Engineer: The target is an HTH hxlR-type domain-containing protein from the Terrabacteria group: MSREIYDCAAGCPVQNTVDVIAGKWKSVILYHLFQGDATRFSTLNKAIPSITERMLALQLAQLEADNIIVKRAGYADGRATEYQLTALGQTLAPVIQAMAAWGEAYKVRRKALA

The starting binder is a nanobody: EVQLVESGGGVVQPGGSLRLSCAASGFTISKNVMYWYRQAAGIERELIASIMSNGNIFYVDSVKGRFTISRDNSENTMYLQMNSLRAEDTGLYYCAALVMLEVSDDIFRLRSYWGQGTLVTVSS

Modelled complex:
Amino acid sequence: MSREIYDCAAGCPVQNTVDVIAGKWKSVILYHLFQGDATRFSTLNKAIPSITERMLALQLAQLEADNIIVKRAGYADGRATEYQLTALGQTLAPVIQAMAAWGEAYKVRRKALA
Amino acid sequence: EVQLVESGGGVVQPGGSLRLSCAASGFTISKNVMYWYRQAAGIERELIASIMSNGNIFYVDSVKGRFTISRDNSENTMYLQMNSLRAEDTGLYYCAALVMLEVSDDIFRLRSYWGQGTLVTVSS
Repeated sequence: MSREIYDCAAGCPVQNTVDVIAGKWKSVILYHLFQGDATRFSTLNKAIPSITERMLALQLAQLEADNIIVKRAGYADGRATEYQLTALGQTLAPVIQAMAAWGEAYKVRRKALA
Repeated sequence: EVQLVESGGGVVQPGGSLRLSCAASGFTISKNVMYWYRQAAGIERELIASIMSNGNIFYVDSVKGRFTISRDNSENTMYLQMNSLRAEDTGLYYCAALVMLEVSDDIFRLRSYWGQGTLVTVSS
């Protein structure tokens, strides 16, 4: 299912981004892909222990459908599927960086409120 | 290669001041996220301050109003000015960064880097 680009009269460019990376898992998957250490299904699943395999597969398929990631055969052994950020996906680097920075500060605030 | 080197730690009396420095090499501090963490004996490292590439600053409540994070882009150095120091500020202070590296043309990685730490002791 393709995503609709919403052009709201109030200038909601944030909604365009949310439509691509929204949900519990997509930004987390992208964060790990940007680190470069977990690019296979199995290593992504290990890096995100709270996601089920079924959910991980769905999230990756949606990111692929939006042209944010692509499947490739792995260079090292040629057998394993690797996920790579597309040229469009790479443009999300500063967005993911900002999300991670905000989230680190939020973790501290949340502990103070407990 | 990316390196972060802290300096400026030492022994100070309560109410005193120290200025910590974090010299960065291998990336540009103004384009990345920079952090100060501290670790008291026997507890986990805690974030105490951060500065984002756009200049947005975070402080944990226990240091807000007493500590000031800043950066000197010409020297590629981050600072933590610590005023009104208290015994509970004693600990090992780390600078850290979440760095966006361009590893080839338009291919980016996001990597975390840490300094070795500088000791701050506030004697009662």

Where do they meet?

Analyst: All structures and outcomes here are computed predictions, not assay measurements. Numbering runs sequentially along each chain, without an antibody scheme. The binder lies along the target's helical stretch from Q90 to R109, and its CDR3 loop also reaches target F34 through D37.

Engineer: The first trial is M to I at position 100 in CDR3, where methionine rests on target A93 and P94. What happens?

Analyst: The score is essentially level, so the starting design stays. Isoleucine adds target Q97, but binder Y35 and F108 lose packing, perhaps offsetting that gain.

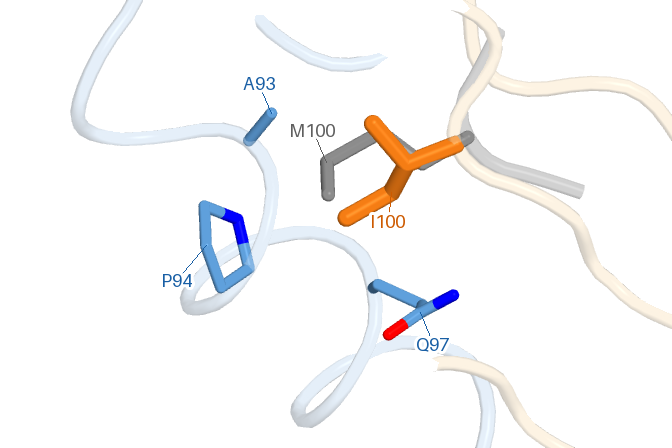
M to I at position 100, with the old side chain gray, the new one orange, and target A93, P94 and Q97 blue. Here and below, any dashes link polar atoms that lie close in one sampled model; the discussion ignores those that don't recur across predictions.

Engineer: What about Y to N at position 35 in CDR1, plus I to L at 107, F to W at 108 and R to L at 109 in CDR3? Y35 touches target E104, and the others cover target Q90, A93 and G36.

Analyst: That is far inferior to the start by the score. No reliable pose emerges, so contacts cannot identify a culprit.

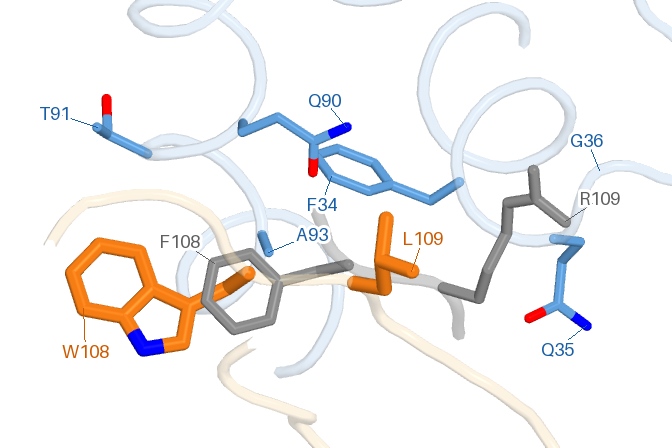
F to W at position 108 and R to L at 109, with target G36, Q90 and A93.

Engineer: Next is D to P at position 106, F to D at 108, R to Y at 109 and L to Y at 110. The first three touch target Q90, A93 and G36. L110 sits against target F34, I96 and Q97, with a backbone hydrogen bond to F34.

Analyst: Again far inferior by the score, with no dependable pose. Proline may distort CDR3, or tyrosine may crowd position 110, but neither is isolated.

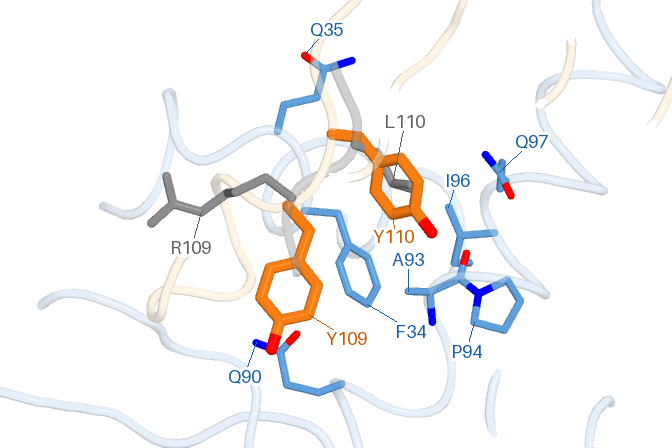
L to Y at position 110 and R to Y at 109, overlaid on the earlier pose beside target F34, I96 and Q97.

Engineer: And D to G at position 106 with S to K at 112, both in CDR3? D106 grazes target Q90, while S112 has no steady partner.

Analyst: This pair is superior by the score and becomes the best design so far. G106 still grazes Q90, and K112 brushes target E104. Loop flexibility or charge attraction might help, though such faint contacts explain little.

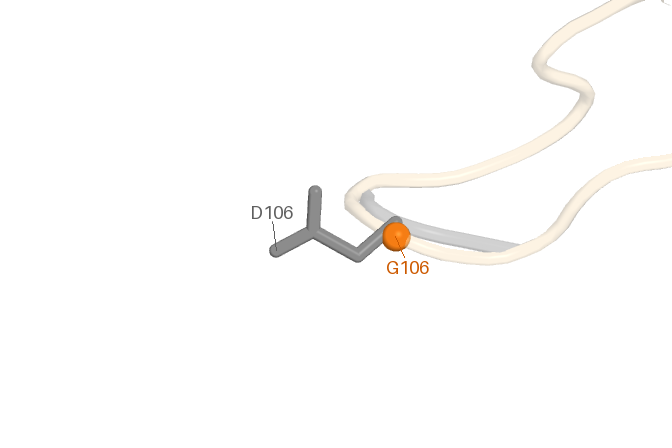
D to G at position 106, with no target residue near enough to draw.

Engineer: From there, take F to Y at position 58 in CDR2, I to T at 107, R to L at 109 and L to W at 110. F58 covers target A105, V108 and R109, while the others meet target Q90, G36 and the F34 patch, respectively.

Analyst: By the score, it is far inferior. The binder shifts: Y58 loses steady contact, T107 hydrogen-bonds to target Q84, L109 meets target T39, Y75 and E82, and W110 lies against target F34 and Q90. The original arrangement may not accommodate this combination.

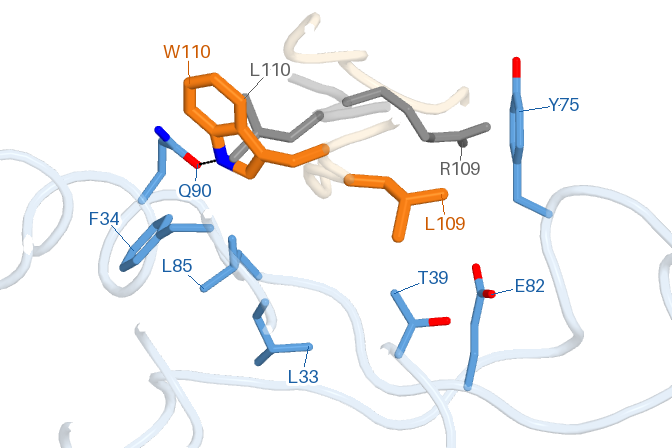
L to W at position 110 and R to L at 109, with the old binder overlaid on the new pose near target F34, T39, Y75 and Q90.

Engineer: What does L to W at position 110 do alone? Leucine packs against target F34, I96 and Q97, and its backbone bonds to target F34 and Q35.

Analyst: It suffices to make the design far inferior by the score, leaving the pose uncertain. Tryptophan is probably too bulky for that patch.

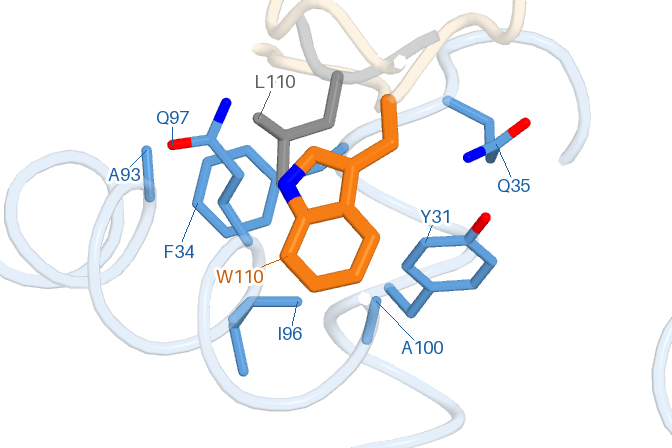
L to W at position 110, overlaid on the earlier pose beside target F34, I96 and Q97.

Engineer: Consider K to Q at position 31 and V to N at 33 in CDR1, with L to V at 98 and M to Q at 100 in CDR3. K31 skims target Q97, V33 and L98 press against it, V33 also meets target A101, and M100 covers target A93 and P94.

Analyst: The result is inferior by the score. In an altered pose, Q31 has no steady partner, while N33 grazes target A93, V98 meets target Q35 and Q100 meets target Q90. Polar replacements may suit this largely nonpolar helix face poorly.

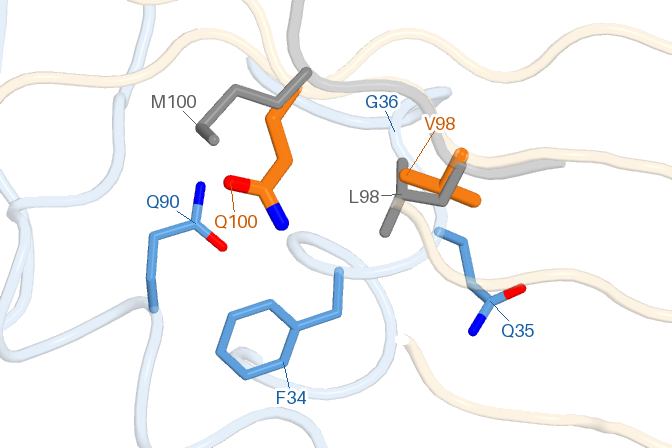
L to V at position 98 and M to Q at 100, with the old binder overlaid on the new pose near target Q35 and Q90.

Engineer: How about M to I at position 52 in CDR2 and R to V at 109? The methionine brushes target A98 and A101, and the arginine rests on target G36.

Analyst: By the score, that is inferior to the best design so far. I52 brushes only A101, and V109 keeps G36. These small contact changes leave the drop unexplained.

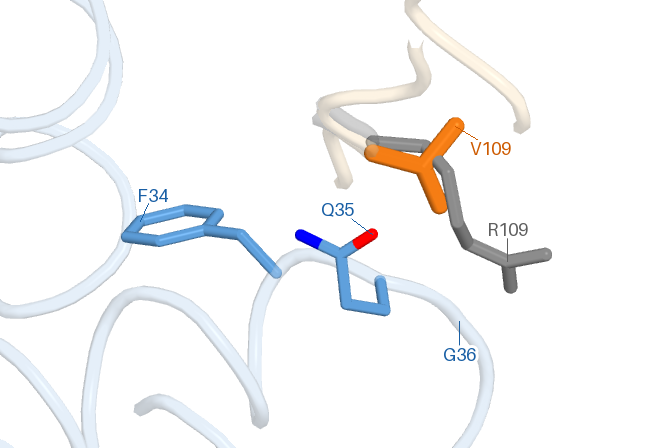
R to V at position 109, beside target F34, Q35 and G36.

Engineer: Then V to L at position 99 and G to A at 106? These CDR3 residues only graze target Q97 and Q90.

Analyst: They prove far inferior by the score, with no trustworthy pose. Loop shape may be sensitive here, although the starting aspartate shows that position 106 need not be glycine.

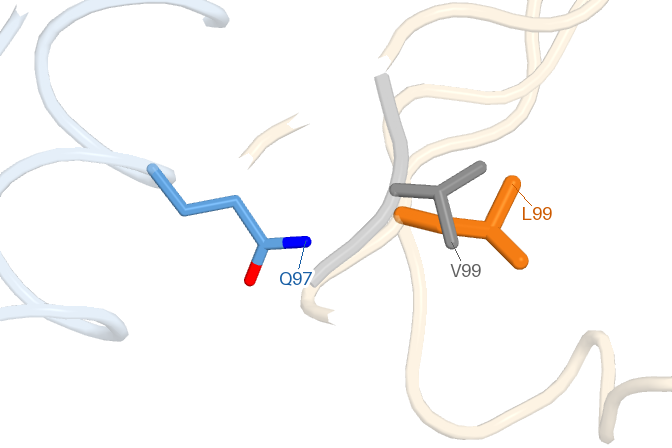
V to L at position 99, with target Q97.

Engineer: Next is M to Y at position 100 and K to Y at 112. M100 lies on target A93 and P94, and K112 just reaches target E104.

Analyst: The pair comes out inferior by the score. Y100 adds target Q97, Y112 skims target Y31 instead of E104, and binder F108 loses target A93. Ring bulk or the lost positive charge could be responsible.

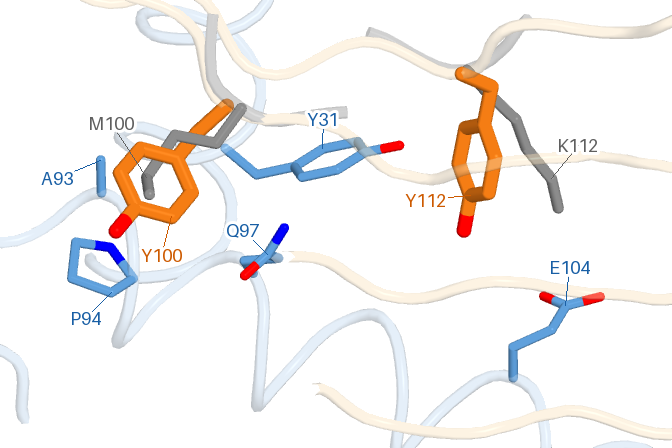
M to Y at position 100 and K to Y at 112, with target Y31, A93, P94, Q97 and E104.

Engineer: What about M to I at position 100 again, now alongside G106 and K112? Methionine still covers target A93 and P94.

Analyst: This time it is superior by the score and is carried forward. I100 adds target Q97 and binder L110 gains target Y31, while binder I107 and F108 lose packing. A compact, branched side chain may suit the helix, but the earlier tie suggests the benefit depends on the surrounding loop.

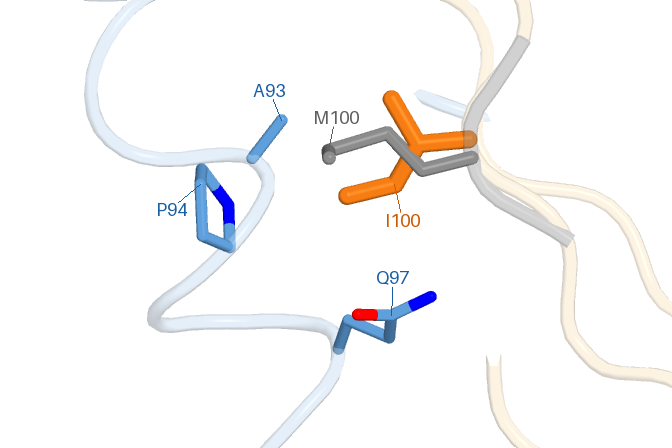
M to I at position 100, beside target A93, P94 and Q97.

Engineer: Now V to A at position 99, D to E at 105, F to Y at 108 and L to I at 110, all in CDR3. V99 grazes target Q97, D105 has no steady partner, F108's backbone bonds to target Q90, and L110 meets target Y31, F34, I96 and Q97.

Analyst: Superior by the score, so all four join the best design so far. I110 trades target Y31 for A93 and retains the backbone bond to F34. Contacts at the other three are unchanged. Isoleucine may fit this hydrophobic patch more closely, but no single mutation can take the credit.

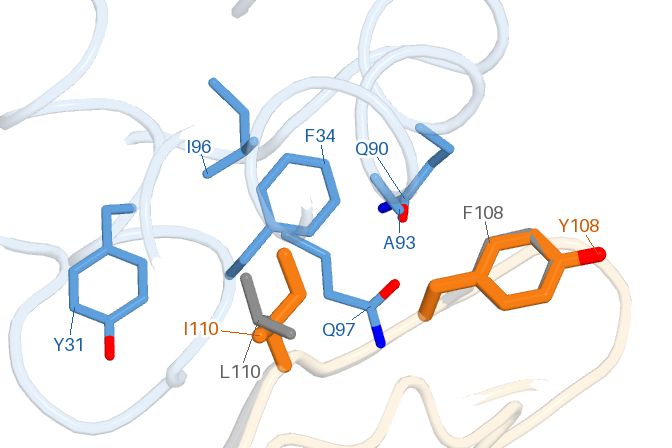
L to I at position 110 and F to Y at 108, with target F34, Q90, A93 and I96.

Engineer: And F to L at position 58 with L to H at 98? F58 spans target A105, V108 and R109. L98 lies against target Q97 and bonds to it through its backbone.

Analyst: The score rates this far inferior. L58 retains only A105, and H98 keeps the backbone bond but swaps Q97 packing for a hydrogen bond to target Y31. Binder V33 and L47 also lose contacts, so reduced nonpolar coverage is a plausible cause.

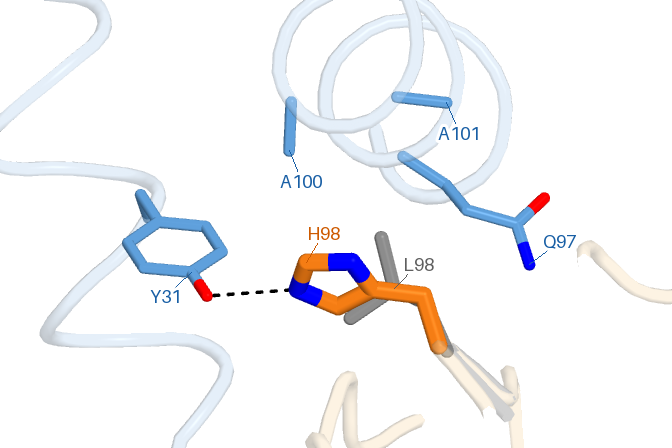
L to H at position 98, with target Y31, Q97, A100 and A101.

Engineer: What of R to S at position 111 in CDR3? Arginine hydrogen-bonds to the backbone of target Q35.

Analyst: Serine is inferior by the score. It merely brushes Q35, probably being too short to make that bond.

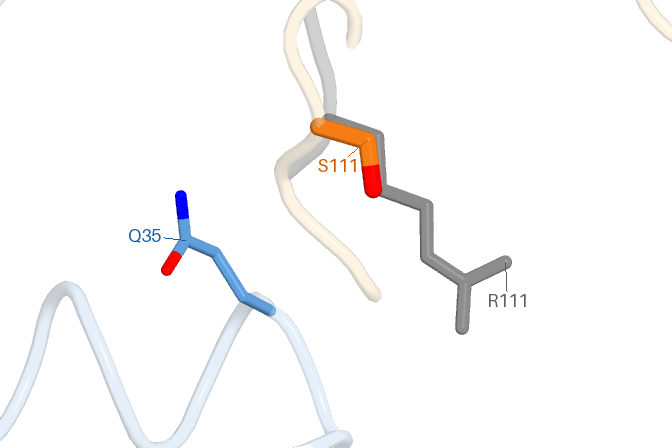
R to S at position 111, beside target Q35.

Engineer: And N to A at position 56, a CDR2 residue without steady target contact?

Analyst: It roughly ties by the score and is not kept. Alanine finds no partner either, consistent with a position outside the interface.

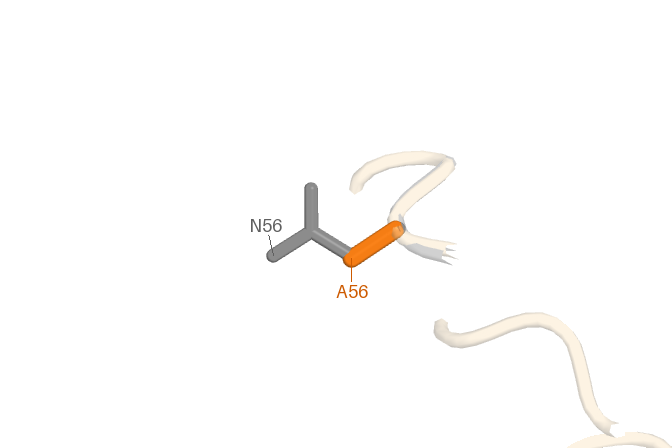
N to A at position 56, with no target residue close enough to show.

Engineer: What about Y to I at position 35, where tyrosine lightly touches target A101 and E104?

Analyst: That mutation is far inferior by the score. I35 grazes only E104. Binder L98 gains target A100 and A101, while binder F58 loses target V108. The ring may support neighboring side chains despite its slight direct contact.

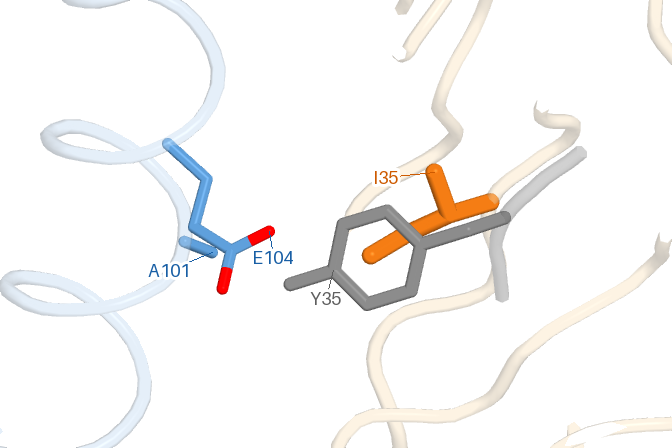
Y to I at position 35, with target A101 and E104.

Engineer: Which design is best overall?

Analyst: The one carrying A99, I100, E105, G106, Y108, I110 and K112. It is far superior to the start by the score, with a confidently predicted interface: EVQLVESGGGVVQPGGSLRLSCAASGFTISKNVMYWYRQAAGIERELIASIMSNGNIFYVDSVKGRFTISRDNSENTMYLQMNSLRAEDTGLYYCAALAILEVSEGIYRIRKYWGQGTLVTVSS

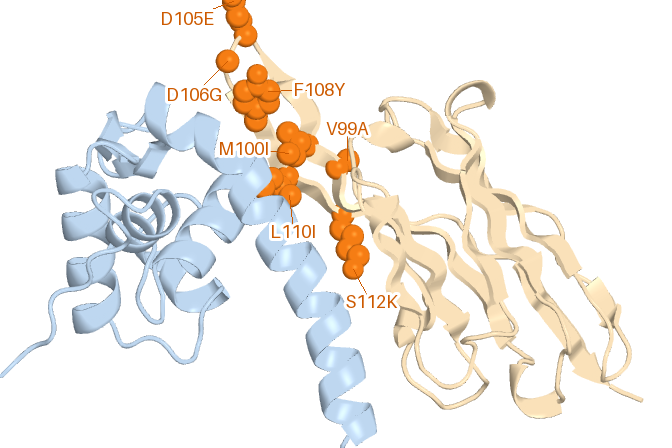
The final complex, with the target pale blue, the binder pale orange and side chains that differ from the start as orange spheres.

Engineer: What does this target want from a binder?

Analyst: The predictions favor nonpolar coverage of its helix: aliphatic binder V33, L98 and I100 around target Q97, and L47, V60 and aromatic F58 around target V108. Hydrogen bonds link binder N32 and the L98 backbone to target Q97, binder Y37 to target E104, and the binder Y108 backbone to target Q90.

Near target F34 and Q35, they favor a medium aliphatic side chain at binder position 110 and arginine's long reach at 111. They also favor keeping binder Y35. Avoid tryptophan at 110, serine at 111 and isoleucine at 35. On the weaker evidence of combined mutations, be wary of polar replacements along the helix, replacing F58 or enlarging position 99.